Nanobody variants against the toxin HicA

A binder at this site on the toxin HicA from Eubacteriales faces a mixed surface, where nonpolar side chains lie close to charged and polar ones across strands, helices and loops. Covering the nonpolar parts is favorable, but polar groups that lose their water need new partners. All structures and binding effects described here are computed predictions, and none is measured.

The target sequence is: MTKKEKLIERIKTAKVVDFEDVDLLLKQLGFSRRVEGSHHTYVNAPYVIVIAVHGKQLKRVYLKNVQDLLSRWGINPFCRMIRRM

The starting nanobody is: QVQLVESGGGLVQAGGSLRLSCAASGLTFSIYFMAWFRRAPGKEREFVAAIIRSMGDTYYADSVKGRFTISRDHAKNTVSLQMNSLRPEDTAVYYCAADNNYFMVLLEDEGDYDYWGQGTRVTVSA

Here is the predicted structure of the unmutated complex.
């Protein structure tokens, strides 16, 4: 497994994760980050995810949403590309 | 806790224009994303356009790019869809949708939107 694939697997099953690890992964997946107050909005259309950051560790509710994204992302990258074409 | 009401539908000739509005009421401060979907007769509901309310960033289905514009009204909890160069295939019931304030993942997935209006009908005659 590549370093990227290992990070994905670790985050998919984690109970606790640092914000920096999630930020790194989302940027590696091609997301752009925009910040408004404590809210960080990551966009790689049609995908979006919002994270409120208040410390080192990601609150569980945001981690679950990242995990949902990863489960949906890894399944259909080809279908997304075909739809764009 | 959020109610969405669409308005502005009607009958228009091909090549014409129409402006739809979606008014949001209730506990609206937690809504980050709003979108328009449409359902043509005999078809599944499909994505049209979305807006990130706080940033104003917009996203469009390929079939409407360059013809439709989604926008927000800062003074009201209203999102609009300006539809130009209308075609008969744009005939549909248009629905306003908003996120459930917990987290959106896919702007084009109707399942990620929790609040829906009743729809407004648009008919484009040849």
């Amino acid at each position: 497994m590549t370093k990227k694939e290992k990070l994905i697997e670790r985050i998919k099953t984690a109970k606790v994760v640092d914000f920096e690890d999630v930020d790194l992964l989302l940027k590696q997946l091609g997301f752009s980050r925009r910040v408004e107050g404590s809210h960080h909005t990551y966009v790689n259309a049609p995908y979006v995810i919002v994270i409120a950051v208040h410390g080192k560790q990601l609150k569980r509710v945001y981690l679950k949403n990242v995990q949902d994204l990863l489960s949906r992302w890894g399944i259909n990258p080809f279908c997304r590309m075909i739809r764009r074409m | 806790q959020v109610q969405l009401v669409e308005s502005g539908g009607g009958l228009v000739q091909a090549g014409g224009s129409l402006r739809l509005s979606c008014a949001a009421s209730g506990l609206t401060f937690s809504i980050y994303f709003m979108a328009w979907f449409r359902r043509a007769p005999g078809k599944e509901r499909e994505f049209v356009a979305a807006i990130i309310r706080s940033m104003g960033d917009t996203y469009y289905a390929d079939s409407v790019k360059g013809r439709f514009t989604i926008s927000r009204d800062h003074a009201k909890n209203t999102v609009s869809l300006q539809m130009n160069s209308l075609r008969p295939e744009d005939t549909a019931v248009y629905y306003c949708a908003a996120d459930n304030n917990y987290f959106m993942v896919l702007l084009e997935d109707e399942g990620d939107y929790d609040y829906w209006g009743q729809g407004t009908r648009v008919t484009v005659s040849a």

Residues are numbered sequentially along each chain, not by an antibody scheme. Each mutant is made from the incumbent, the best design so far, and compared with it.

Y32->R, in CDR1, strengthens the modelled interaction and gives a new incumbent. The tyrosine only grazes target H39, and the arginine lightly brushes target H39 and V50. Meanwhile binder S54 loses its hydrogen bond to target E36, and binder F103 leaves target V61 and N65. These contacts do not explain the gain.

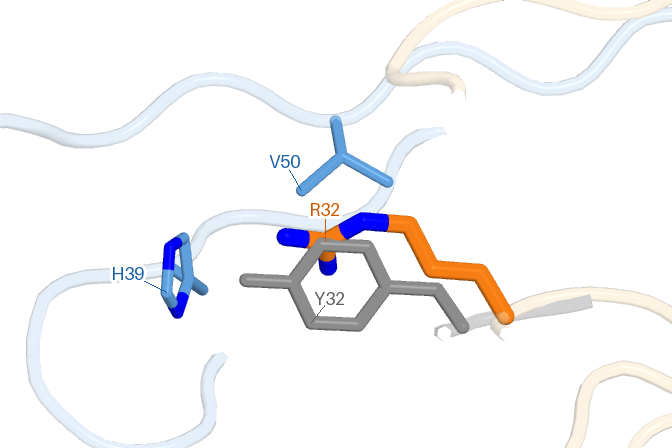
Y32->R is shown with the old side chain in gray, the new one in orange, and target H39 and V50 in blue. Each close-up shows one of several predicted models, with close polar atoms joined by dashes; a bond that most other predictions lack is treated as absent in the text.

With N100->S and F103->T in CDR3, the mutant scores above the incumbent, and both edits are carried forward. Neither residue at position 100 keeps a lasting contact with HicA. In the incumbent, F103 rests against target V50 and Y62 and forms a backbone hydrogen bond with V50, whereas the threonine only skims target N65 and D68. The thinner contact offers no clear reason for the improvement, and neither edit can be credited alone.

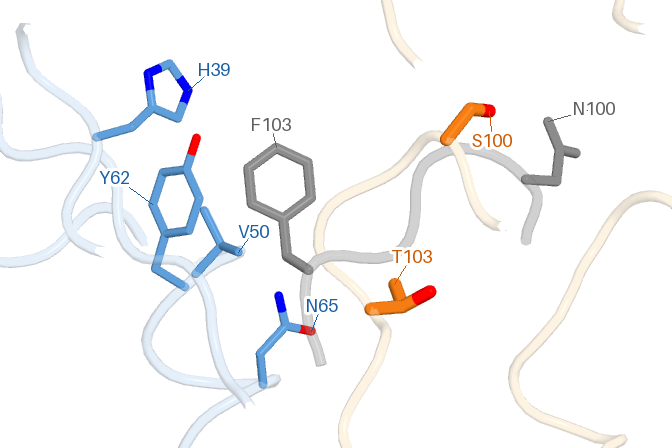
F103->T and N100->S are shown with target H39, V50, Y62 and N65.

F33->L, in CDR1, makes the nanobody far less likely to bind, by the model. The phenylalanine lies against target strand residues V48 and V50, and with leucine the binder cannot be placed reliably. Since leucine is also hydrophobic, the valines probably favor the breadth and flat shape of the ring. F33 stays.

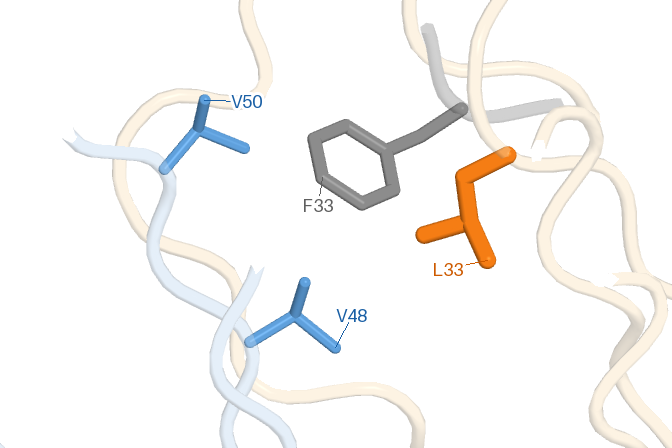
F33->L is shown with target V48 and V50.

Combining I52->E in CDR2 with D109->W in CDR3 gives a mutant that scores far below the incumbent and is dropped. Beforehand, I52 touches target V43 and D109 forms a salt bridge with target R72; afterwards there is no dependable model of the complex. Either a charge beside a valine or the loss of an ion pair could be costly, and this mutant cannot separate them.

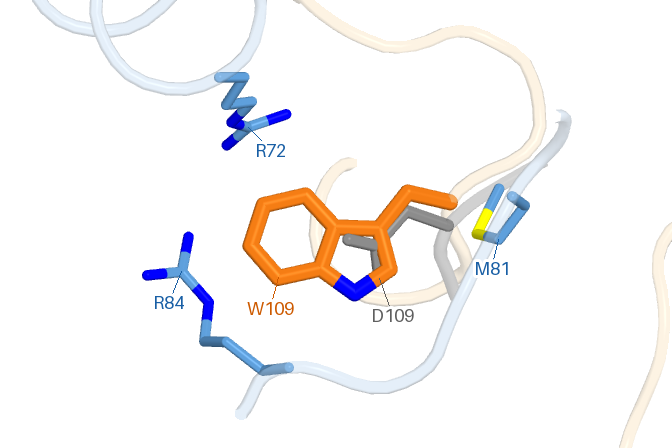
D109->W is shown with target R72, M81 and R84.

With I52->F alone, the modelled interaction gets much weaker, so the isoleucine remains. The ring meets target R34 and T41 instead of V43, and the binder shifts. Binder Y59 and Y102 pick up contacts, but F33 loses target V50, M55 loses target T41 and Y59 loses target P46. The likely reading is that phenylalanine fits the isoleucine's space poorly and unsettles its neighbors.

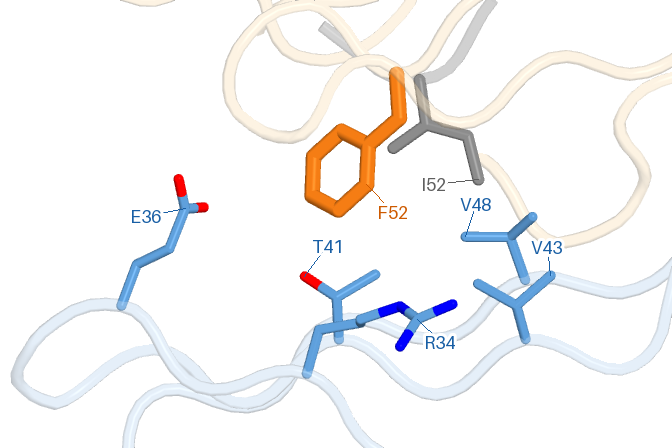
I52->F is shown with target R34, E36, T41, V43 and V48.

V105->E, in CDR3, scores far below the incumbent and is not kept. The valine pairs its backbone with that of target V48 while its side chain nestles against target helix residues D68, L69 and R72. The glutamate mutant has no convincing bound arrangement. Burying a carboxylate beside a leucine and an aspartate probably costs more than the nearby arginine can repay.

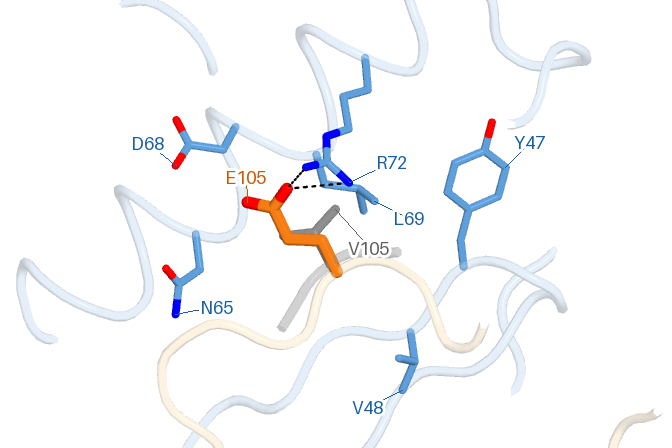
V105->E is shown with target Y47, V48, N65, D68, L69 and R72.

Y102->N, also in CDR3, leaves the modelled interaction about level, and the incumbent stands. The tyrosine contacts target V61, Y62 and N65, with a hydrogen bond from its backbone to N65. Asparagine retains only that bond, which suggests that the ring's packing adds little here.

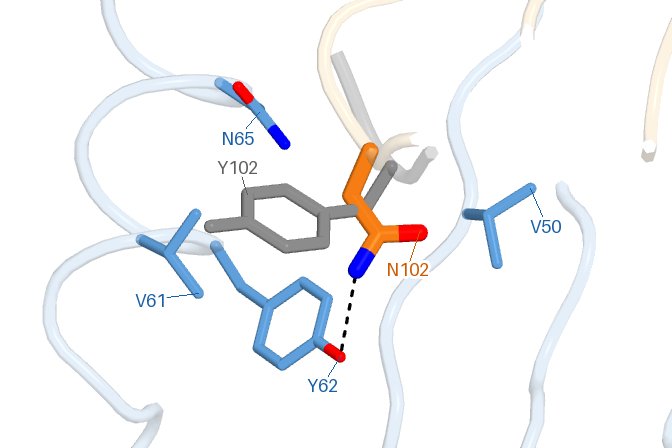
Y102->N is shown with target V50, V61, Y62 and N65.

D109->W, this time alone, is less likely to bind, by the model, and is set aside. The salt bridge to target R72 gives way to a glancing contact. Binder Y102 moves from target V61 toward H39 and V50, and binder R32 loses target V50. Loss of the charge pair plausibly explains the decline. Because it is milder than in the double mutant, I52->E probably added harm of its own there.

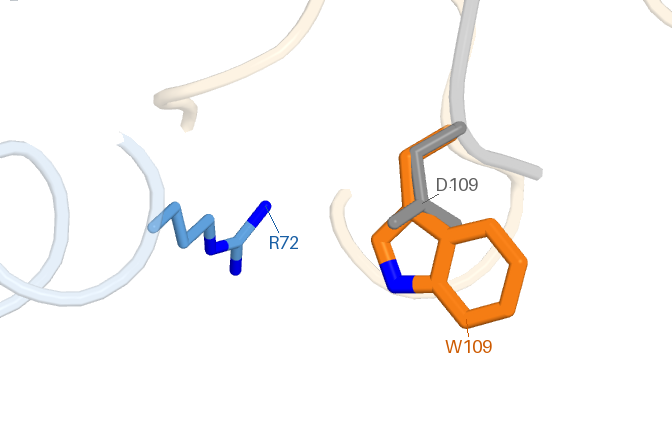
D109->W is shown with target R72.

The adjacent CDR3 edits L106->F and L107->I weaken the modelled interaction greatly, and both leucines stay. Position 106 keeps target P46 and Y47 but loses R72. Position 107 keeps its packing and backbone hydrogen bond with target P46 but loses V48. Binder I52 and Y59 also come away from target V43 and P46, respectively. Both replacements are hydrophobic, so shape seems to matter, though the blame cannot be assigned to either.

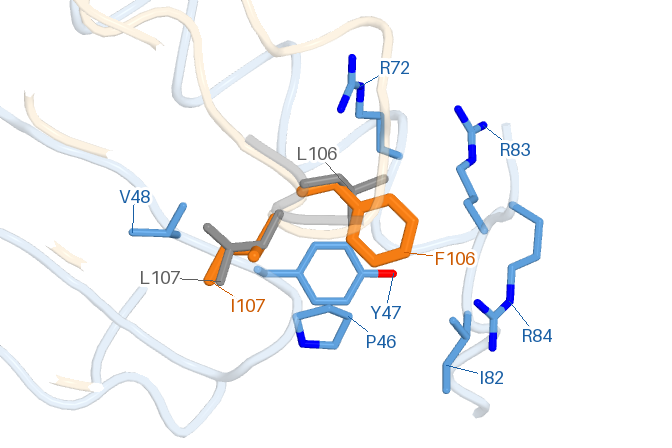
L106->F and L107->I are shown with target residues including P46, Y47, V48 and R72.

The I52->P mutant scores far below the incumbent and is discarded. Where isoleucine sits against target V43, proline leaves the complex without a trustworthy pose. Proline restricts the backbone and lacks an amide hydrogen, so it may distort CDR2. Taken with the glutamate and phenylalanine mutants, this points to a need for isoleucine's particular nonpolar fit.

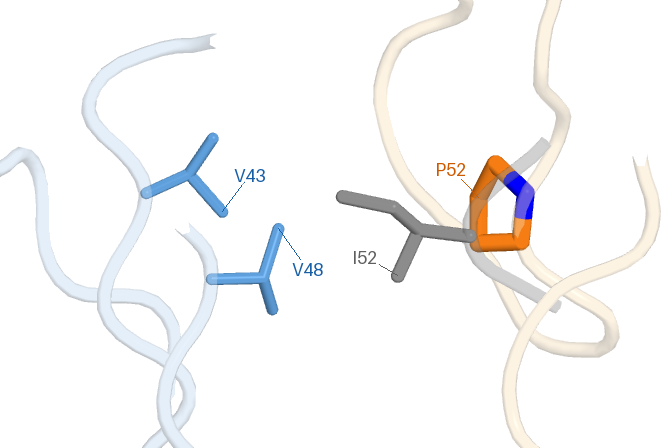
I52->P is shown with target V43 and V48.

When F33->V is paired with L106->V, the modelled interaction gets weaker, and neither edit is retained. V33 no longer holds target V48 and V50, while V106 still reaches target P46, Y47 and R72. Binder M55 also loses target T41, and binder V105 loses target D68. Suspicion falls on the missing ring, as with F33->L, but the edit is not isolated, and the contacts do not say why this decline is smaller.

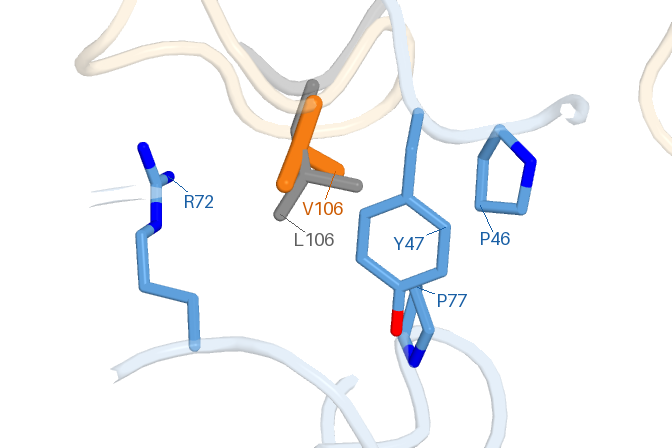
L106->V is shown with target P46, Y47, R72 and P77.

E108->T, in CDR3, is more likely to bind, by the model, and the mutant becomes the incumbent. The glutamate leans on target P46. Threonine instead forms a hydrogen bond to the backbone of target P77 and rests against target F78. A short side chain bearing both a hydroxyl and a methyl group seems well suited to a loop that offers a polar backbone beside an aromatic ring.

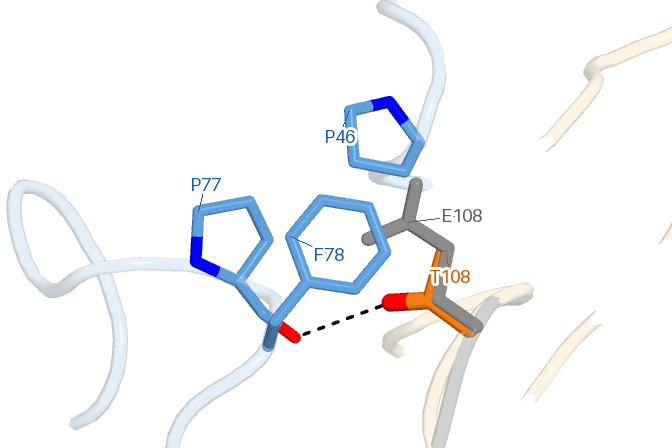
E108->T is shown with target P46, P77 and F78.

Y102->K scores below this incumbent and is not adopted. The tyrosine touches target Y62 and makes the backbone hydrogen bond to target N65, while lysine keeps no regular contact and the binder shifts. Binder T103 gains hydrogen bonds to target V50 and N65, but R32 and F33 lose target V50, and M104 loses target V48. Since asparagine is tolerated at this position, the lost bond and altered pose are likelier causes than the absent ring.

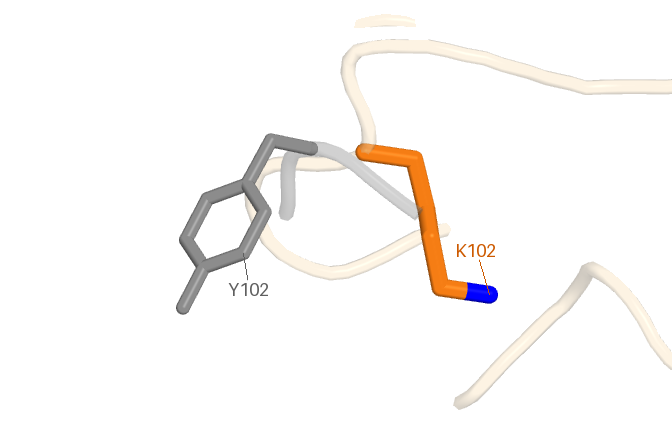
Y102->K is shown with the old binder laid onto the new pose and no target residue near enough to draw.

After L107->W, the modelled interaction is much weaker, and leucine is retained. Tryptophan preserves the backbone bond to target P46 and the packing against P46 and V48, and extends to target V43 and A45. Binder I52, however, loses its contact with V43. The large ring may crowd it out, so touching more of the target need not mean fitting better.

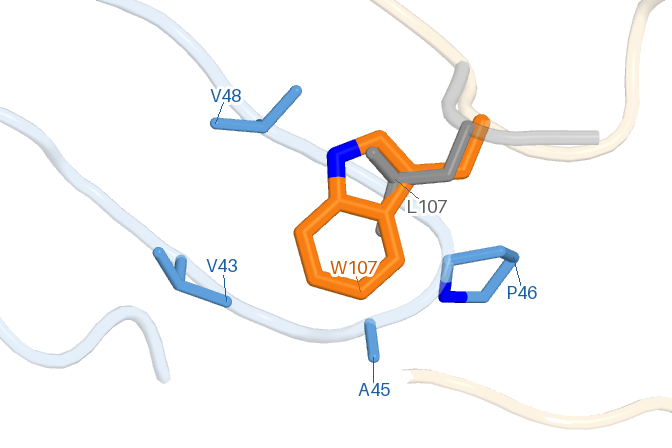
L107->W is shown with target V43, A45, P46 and V48.

G111->N, in CDR3, scores about even with the incumbent, which is kept. Glycine makes only faint contact with target R84, and asparagine finds no steady partner. The position appears to lie at the margin of the interface, with room for a modest side chain.

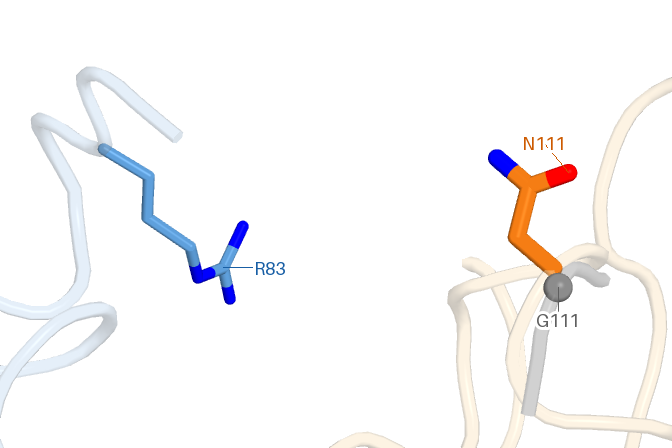
G111->N is shown with target R83.

Together, L107->G and G111->R leave the nanobody far less likely to bind, by the model, and both are dropped. The incumbent's L107 engages target P46 and V48, and its G111 grazes target R84, but the mutant settles into no reliable pose. Glycine removes the leucine's packing and may loosen the backbone, while arginine may be repelled by target R83 and R84. Either or both could be responsible.

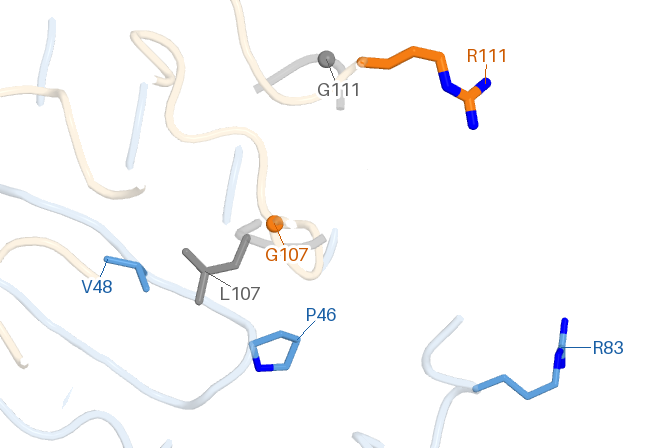
L107->G and G111->R are shown with target P46, V48 and R83.

The best design overall carries Y32->R, N100->S, F103->T and E108->T. It scores far above the starting nanobody, and its interface is predicted with moderate confidence.

Its sequence is: QVQLVESGGGLVQAGGSLRLSCAASGLTFSIRFMAWFRRAPGKEREFVAAIIRSMGDTYYADSVKGRFTISRDHAKNTVSLQMNSLRPEDTAVYYCAADSNYTMVLLTDEGDYDYWGQGTRVTVSA

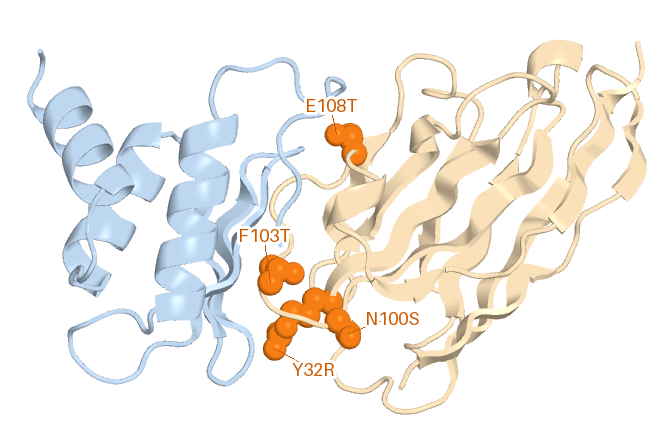
The whole final complex is shown with HicA in pale blue, the nanobody in pale orange, and the side chains that differ from the start as orange spheres.

For this target, the predictions favor a closely fitted hydrophobic center. Binder V105 and L107 pair their backbones with target V48 and P46, and positions 105 to 107 do best with valine, leucine and leucine. Beside them, the preferred residues are an aromatic F33 over target V48 and V50 and an aliphatic I52 against target V43.

Around that center, the predictions favor complementary polar groups: a small hydrogen-bonding side chain at binder 108 for the target loop at P77 and F78, and an acid at binder 109 for target R72. The final model also pairs binder R32 with target E36, D57 with target R34, E110 with target R80, and D112 with target R72 and R84, although those binder acids are untested. Binder positions 102 and 111 accept asparagine with little predicted change. The edits to avoid are those that put charge into the hydrophobic center, remove the ring at 33, place lysine at 102 or proline at 52, or force an aromatic ring into 52, 107 or 109.